Fitting a nanobody to the helices of an Enterobacterales DNA-binding protein

The site on this DNA-binding protein from Enterobacterales posed a problem of mixed chemistry. Its helices place methionine, leucine and aromatic side chains beside glutamine, histidines and acidic residues, so a binder has to cover nonpolar surface without burying polar groups that have no partner. All structures described here were computed, and each outcome is a prediction drawn from the modelled interface, not a measurement.

Target sequence: MAKSVLHDDAMVQLLKDSPDFAPVYLHQAFIEIDEPGGYEAFMLALRHVIEASGGMTVIAKRAGISRESLYKSLSPNGNPSFKRIAEVASATGYPISRIATAGLNDNTRPHQAAL

Starting nanobody: QVQLVESGGGLVQAGGSLRLSCAASGRTSSIFFAAWFRRAPGKEREFVAAISWGGGNTYYTDSVKGRFTISRDHAKNTVSLQMNSLRPEDTAVYYCAAVWYDRETGEFSSSWGQGTRVTVSA

Folding the sequences together gives this model.
Amino acid sequence: MAKSVLHDDAMVQLLKDSPDFAPVYLHQAFIEIDEPGGYEAFMLALRHVIEASGGMTVIAKRAGISRESLYKSLSPNGNPSFKRIAEVASATGYPISRIATAGLNDNTRPHQAAL
Amino acid sequence: QVQLVESGGGLVQAGGSLRLSCAASGRTSSIFFAAWFRRAPGKEREFVAAISWGGGNTYYTDSVKGRFTISRDHAKNTVSLQMNSLRPEDTAVYYCAAVWYDRETGEFSSSWGQGTRVTVSA
């Protein structure tokens, strides 16, 4: 029987174990952002990557904002500006421009994948 | 809930090919990704390949690009990994995974198969 893994902790552990999955996870959540619930799903995916990348304290420091402000921005009731979202994504190592293009990496462009 | 069962592992010589298959059942309309991960002896689990369930976008770790192909079949609810030009470094237990999102609860979850062993001899 397949092991059932539910909740945020399971996703955070997967991302810690397999960091190369992070841009894939973020990219797919991003391209579905216009679907019903898509914005909330993207923000949740970003929170998971933050937690796997050293946690709220580390990422807040890199983004130049307080830990409390980062928590509020990522909460279900948060309403961060697009600028705030962009700063936070950059602090994870995956700026929005990289998130948006991660799925364009295919076998017909190996020289770009090497960069 | 999504349940996964893998098949297709085995022993193969370097340069050879294997095709892994993963049957998905349950609430498959909630699947966000299907993916393959692998765990070599003494190492941590690593991402190999993923395919988005709706759009069919594929993603590969660098070490398998050009050699492995992931695909899915919605009618059969299966995910496959065609592995060509196998190397001893590909020796691992391969796990099928589904990442799914329940829009009612607002949670991502993952489900894993039991794993299928691939051994590539020199």
């Amino acid at each position: 029987m397949a092991k059932s893994v539910l909740h945020d902790d399971a996703m955070v552990q997967l991302l810690k174990d397999s960091p190369d999955f992070a841009p894939v996870y973020l990219h797919q959540a991003f391209i579905e952002i216009d679907e019903p619930g898509g914005y909330e799903a993207f923000m949740l995916a970003l929170r998971h990557v933050i937690e796997a990348s050293g946690g709220m304290t580390v990422i807040a420091k890199r983004a130049g904002i307080s830990r409390e402000s980062l928590y509020k921005s990522l909460s279900p009731n948060g309403n961060p500006s697009f600028k705030r979202i962009a700063e936070v994504a950059s602090a994870t190592g995956y700026p929005i421009s990289r998130i948006a293009t991660a799925g364009l990496n295919d076998n017909t462009r190996p020289h770009q994948a090497a960069l | 809930q999504v349940q996964l069962v893998e098949s297709g592992g085995g022993l193969v010589q370097a340069g050879g090919s294997l095709r892994l298959s993963c049957a998905a059942s349950g609430r498959t309309s909630s699947i966000f990704f299907a993916a393959w991960f692998r765990r070599a002896p003494g190492k941590e689990r690593e991402f190999v390949a993923a395919i988005s369930w709706g759009g069919g976008n594929t993603y590969y770790t660098d070490s398998v690009k050009g050699r492995f192909t992931i695909s899915r079949d919605h009618a059969k609810n299966t995910v496959s990994l065609q592995m060509n030009s196998l190397r001893p470094e590909d020796t691992a237990v391969y796990y099928c995974a589904a990442v799914w999102y329940d829009r009612e609860t607002g949670e991502f979850s993952s489900s894993w198969g039991q794993g299928t062993r691939v051994t590539v001899s020199a």

Residues are numbered sequentially along each chain, not by an antibody scheme. In the starting model, all three CDRs touched the target, as did framework residues including F37, F47 and W112. Each change was made in the nanobody and judged against the best design so far.

1. S110P replaced a CDR3 serine that only grazed target V5 and M11. The change was predicted to be beneficial and was carried forward. The proline rested against target A10 and M11. Its compact, nonpolar ring probably suited that patch better than a hydroxyl did, and it may also have stiffened the loop.

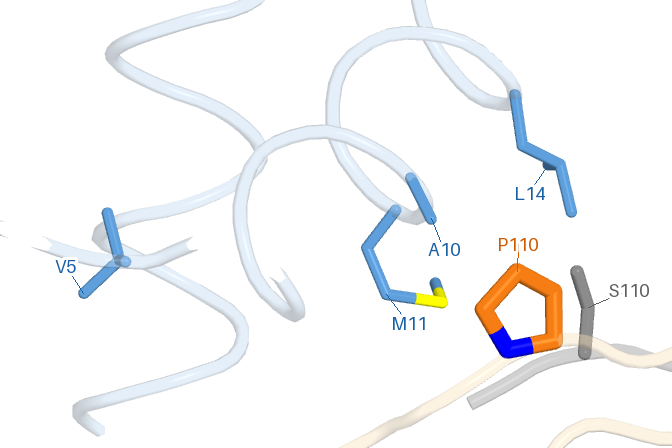
S110P near target V5, A10, M11 and L14, with the old side chain in gray, the new one in orange and target residues in blue. These views use one predicted model apiece and draw its polar contacts as dashes; the discussion ignores those that don't recur across predictions.

2. F32R put arginine in place of a CDR1 phenylalanine that lay across target Q28, A29 and E32. The modelled interface deteriorated, so F32 stayed. Arginine formed a salt bridge with target E32 but gave up the ring's packing. An ion pair competing with water was apparently poor compensation.

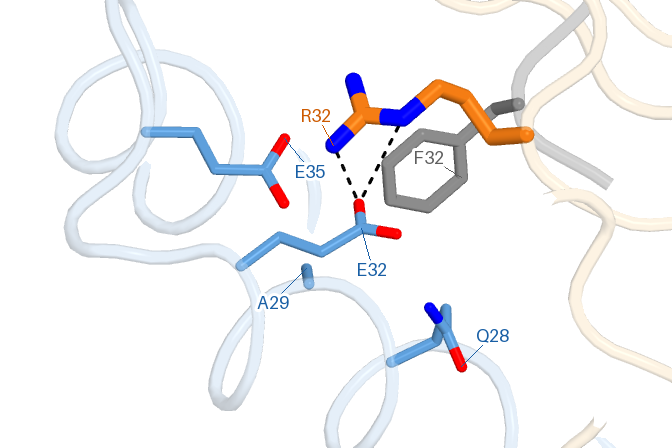
F32R beside target Q28, A29, E32 and E35.

3. E107H changed a CDR3 glutamate that was hydrogen-bonded to target H7. This was predicted to destabilize the complex and was dropped. Histidine leaned on target S4 and H7 without that bond, while nanobody T58 gained a hydrogen bond to target N107. The imidazole may simply have been an awkward neighbor for H7.

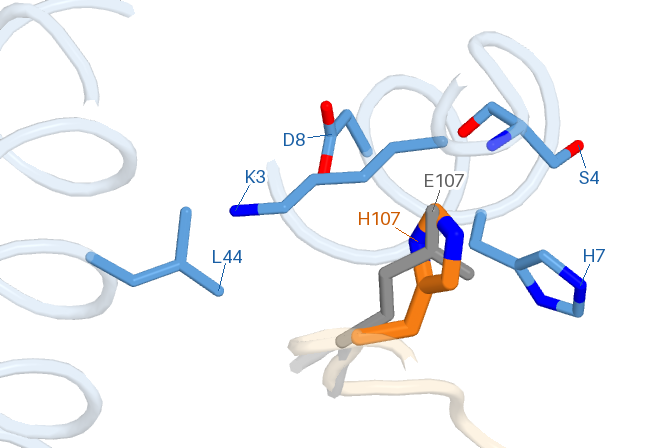
E107H among target K3, S4, H7, D8 and L44.

4. P110Y exchanged the proline resting on target A10 and M11 for tyrosine. The prediction was deleterious, and proline was retained. Tyrosine touched both residues, reached target L14 and hydrogen-bonded to the A10 backbone, but nanobody S109 lost its hydrogen bond to target H7. Accommodating the large ring, or losing proline's rigidity, may have unsettled the loop despite the added contacts.

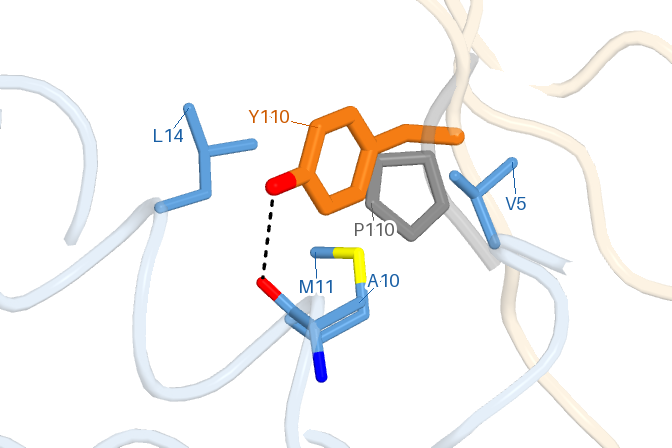
P110Y with target V5, A10, M11 and L14.

5. G106L added a side chain at a CDR3 glycine that scarcely reached target L44. The modelled interface improved, and L106 joined P110 in the best design so far. Leucine lay against target E40, while nanobody V99 gained contact with target F21, and P110 with target L14. The benefit may have come from covering the aliphatic part of E40, from a better seated loop, or from both.

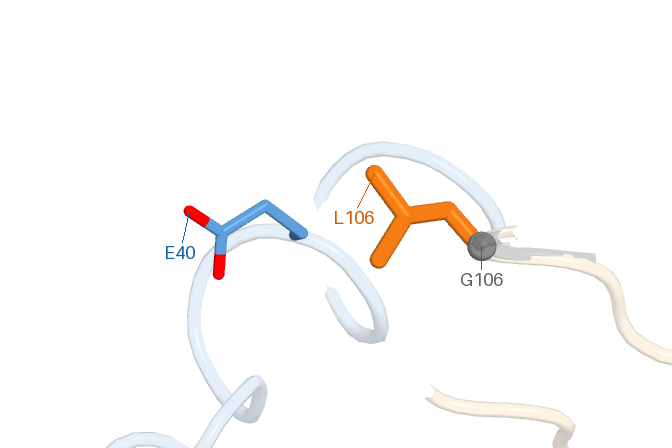
G106L next to target E40.

6. F33L altered a CDR1 phenylalanine that contacted target F21, V24, Y25 and Q28. It was predicted to stabilize the complex and was kept alongside L106 and P110. Leucine touched only F21 and Q28, but neighboring nanobody F32 now reached target Y25. Nanobody E107 lost its hydrogen bond to target H7. A smaller hydrophobic residue plausibly let CDR1 settle more comfortably against the helix.

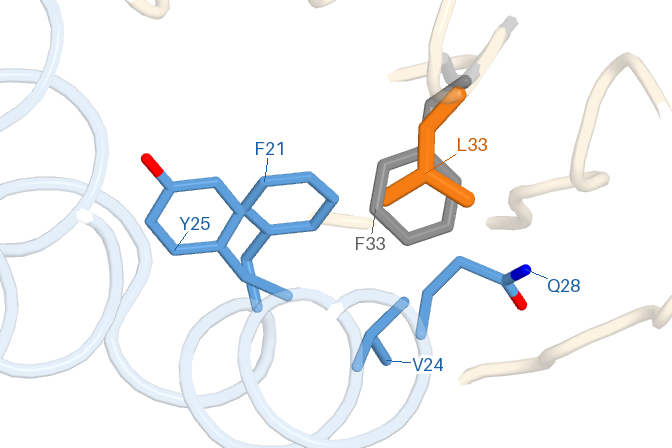
F33L facing target F21, V24, Y25 and Q28.

7. E107S shortened the CDR3 glutamate, which by now lay against target H7 and hydrogen-bonded to the backbone of target S4. The change was predicted to be neutral, so E107 remained. Serine made only glancing contact with target H7, D8 and L44. The glutamate's interactions therefore seemed dispensable, suggesting that histidine had suffered from its own shape or chemistry more than from the loss of the acid.

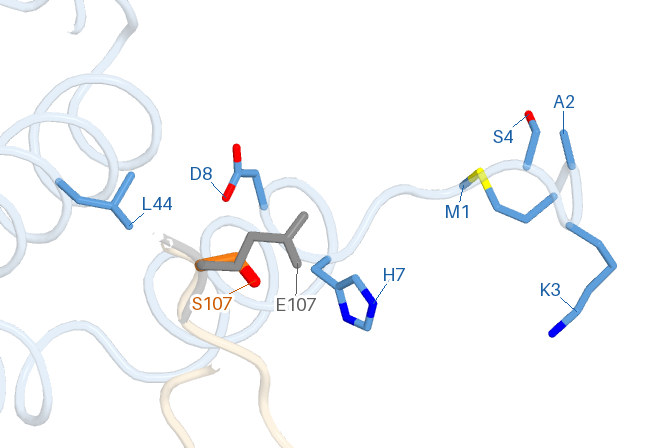
E107S near target S4, H7, D8 and L44.

8. A50F enlarged a CDR2 alanine that just brushed target V24. The modelled interface deteriorated sharply, and alanine was kept. Phenylalanine did pack against V24, but nanobody N57 and Y59 both lost their hydrogen bonds to target Q28, and framework F47 lost contact with target D20. The ring most likely had too little room and displaced its neighbors.

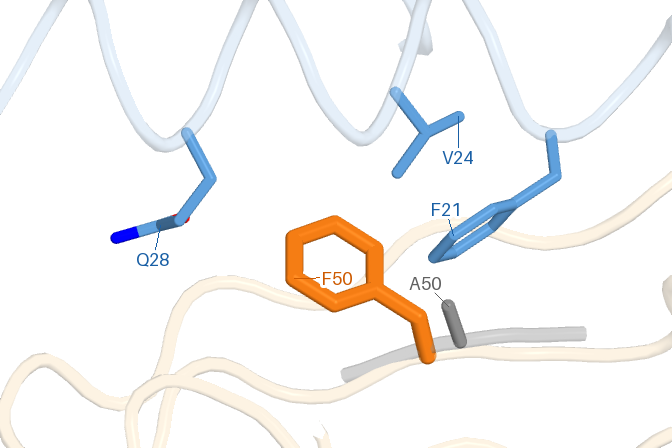
A50F alongside target F21, V24 and Q28.

9. Y59V replaced a CDR2 tyrosine that covered target V24, H27 and G103 and hydrogen-bonded to H27 and Q28. Predicted to be strongly deleterious, it was discarded. Valine still touched V24 and G103 but lost H27 and the hydrogen bonds. Elsewhere, nanobody N57 lost its bond to target Q28 and P110 its contact with target L14, although E107 regained its bond to target H7. Valine was probably too short to fill the ring's space.

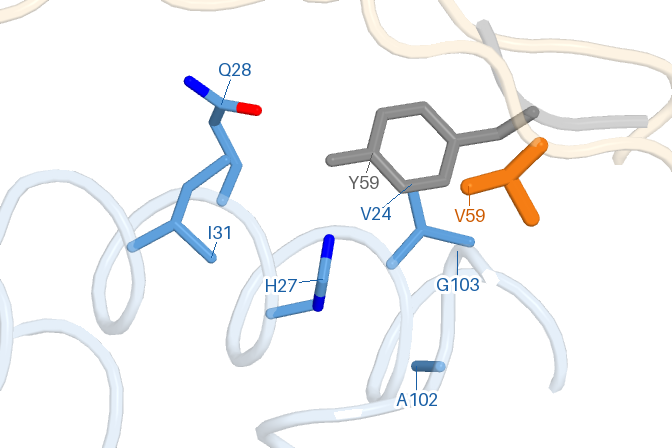
Y59V among target V24, H27, Q28 and G103.

10. N57D introduced a charge at a CDR2 asparagine that was hydrogen-bonded to target Q28. The modelled interface fared about the same, and N57 stayed. Aspartate lost the bond and only skimmed target Q28 and I31, which suggested that this bond alone contributed little.

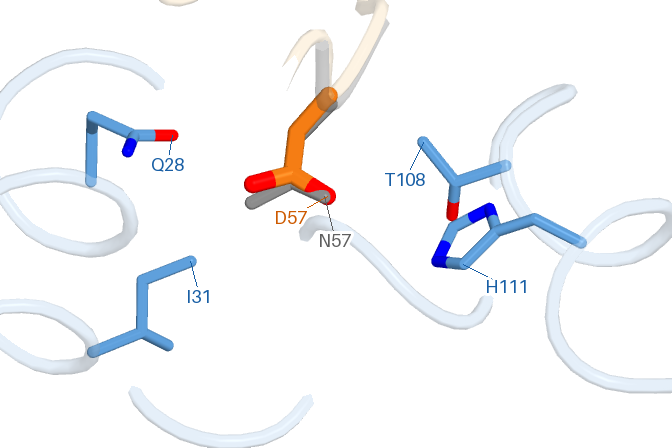
N57D with target Q28, I31, T108 and H111.

11. Y59F removed the hydroxyl from the CDR2 tyrosine that lay on target V24, H27 and G103 and bonded to H27 and Q28. The predicted effect was neutral, leaving tyrosine in place. Phenylalanine kept the packing without the hydrogen bonds. Set beside the valine result, this pointed to the aromatic ring as the important part of the residue.

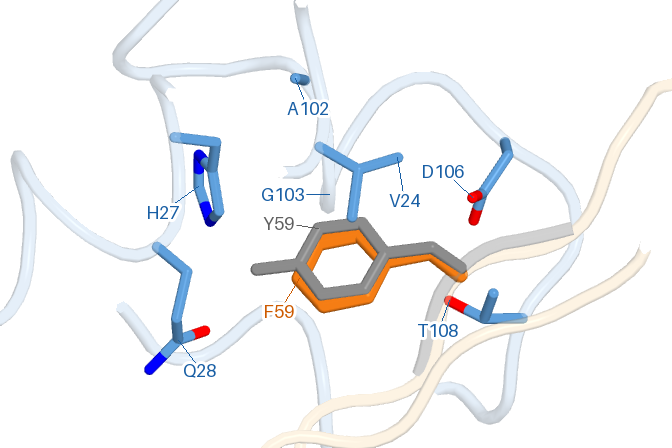
Y59F beside target V24, H27, Q28 and G103.

12. T105Y placed a large aromatic residue at a CDR3 threonine that had no persistent contact with the target. Predicted stability was essentially unchanged, and the change was not adopted. Tyrosine found no lasting partner either, probably because the position lay outside the interface. Nanobody S109 lost its hydrogen bond to target H7 at no evident cost, so that loss alone was unlikely to explain the P110Y result.

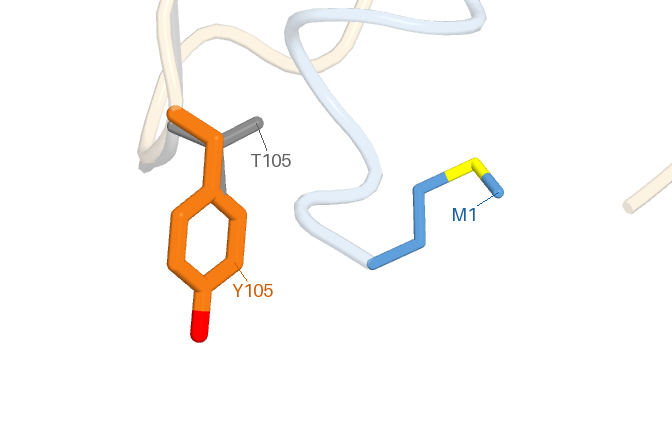
T105Y shown with target M1.

13. T105Q gave the same noncontacting threonine position a longer polar side chain. This too was predicted to be neutral, and T105 remained. Glutamine did not engage the target steadily. Nanobody R103 gained contact with target G37, L106 reached target P76 and E107 hydrogen-bonded to target H7, while W100 lost contact with H7. These shifts apparently were minor or cancelled out.

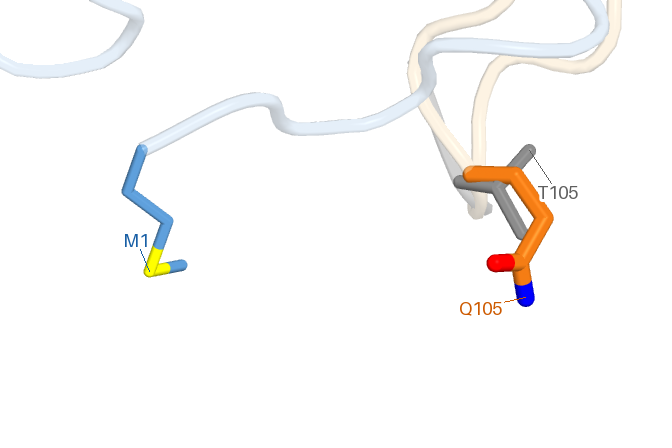
T105Q shown with target M1.

14. F32K substituted lysine for the CDR1 phenylalanine, which now spanned target Y25, Q28, A29 and E32. The change was predicted to destabilize the complex and was set aside. Lysine lay along E32 and formed a salt bridge with it, abandoning the rest of the patch. Target Q28 traded its hydrogen bonds with nanobody N57 and Y59 for one with S52, and new packing by nanobody L33 and V99 did not make up the difference. As with arginine, charge pairing seemed worth less than the ring's broad coverage.

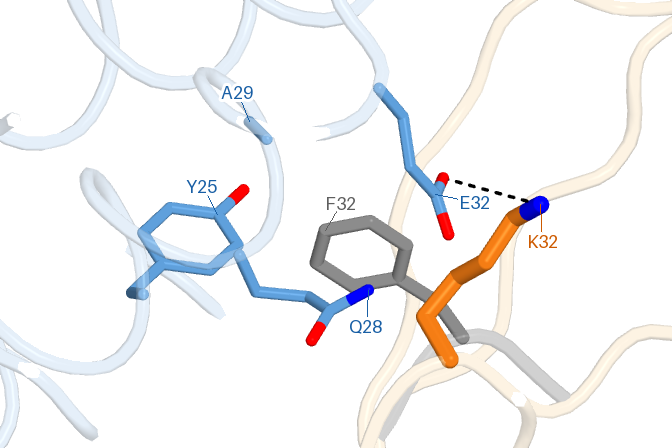
F32K facing target Y25, Q28, A29 and E32.

15. L33T made the CDR1 leucine, which touched target F21 and Q28, smaller and more polar. The modelled interface deteriorated, so leucine was retained. Threonine contacted Q28 and hydrogen-bonded to it but no longer reached F21. Nanobody N57 and Y59 lost their bonds to Q28, and W100 lost contact with target H7. Threonine probably covered too little nonpolar surface and may have drawn Q28 away from its other partners.

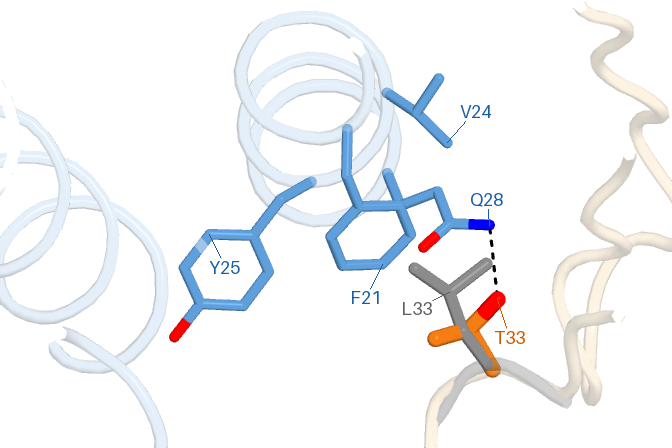
L33T near target F21, V24, Y25 and Q28.

16. S52A took the hydroxyl off a CDR2 serine that sat against target Q28. It was predicted to make little difference, and serine stayed. Alanine kept the Q28 contact, although framework F47 lost touch with target D20. A small side chain appeared sufficient here, with or without a polar group.

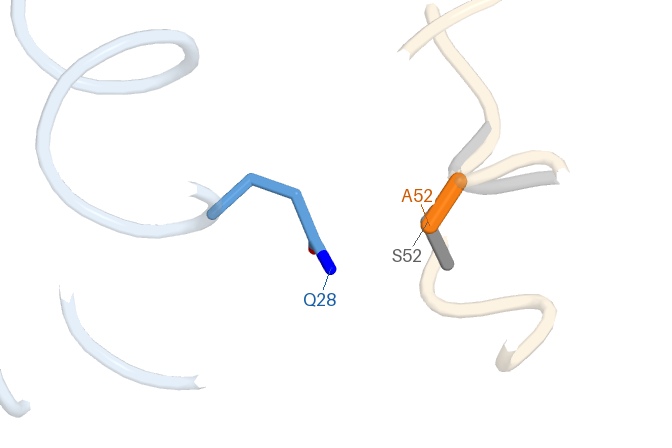
S52A next to target Q28.

The best design overall was design 6, which combined F33L, G106L and S110P. It was predicted to form a far more favorable complex than the starting nanobody, and its interface was modelled with confidence.

Final nanobody: QVQLVESGGGLVQAGGSLRLSCAASGRTSSIFLAAWFRRAPGKEREFVAAISWGGGNTYYTDSVKGRFTISRDHAKNTVSLQMNSLRPEDTAVYYCAAVWYDRETLEFSPSWGQGTRVTVSA

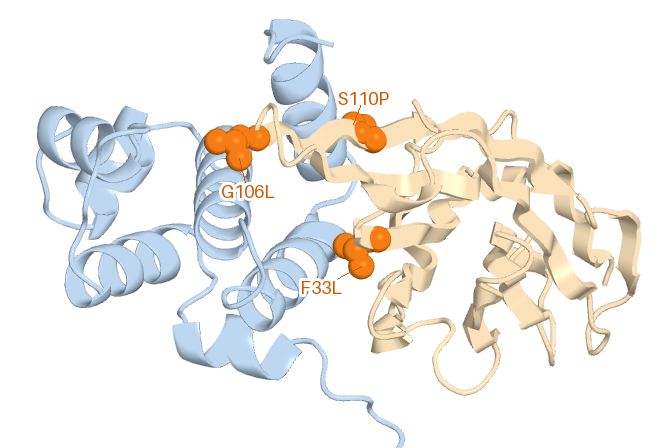
The whole final complex, with the target in pale blue, the nanobody in pale orange and the side chains that differ from the start as orange spheres.

The predictions favor a binder that covers this target's helices with nonpolar side chains of well-matched size. Along target F21 to E32, they favor phenylalanine at nanobody position 32, leucine at 33 and an aromatic ring, tyrosine or phenylalanine, at 59, with position 50 kept small. In CDR3 they favor proline at 110, against target A10, M11 and L14, and leucine over glycine at 106. Nanobody V99 and F108 and framework F37, F47 and W112 supplied further hydrophobic contact in the final model, although none was varied.

Individual polar contacts counted for less. Serine at 107, aspartate at 57 and alanine at 52 were tolerated, as were both changes at 105. Target Q28 could lose its hydrogen bond to either nanobody N57 or Y59, but every design that lost both fared worse, though each also altered packing. The predictions argue against trading the ring at 32 for a salt bridge, shrinking 33 to threonine or 59 to valine, placing histidine at 107, and forcing a bulky aromatic residue into 50 or 110.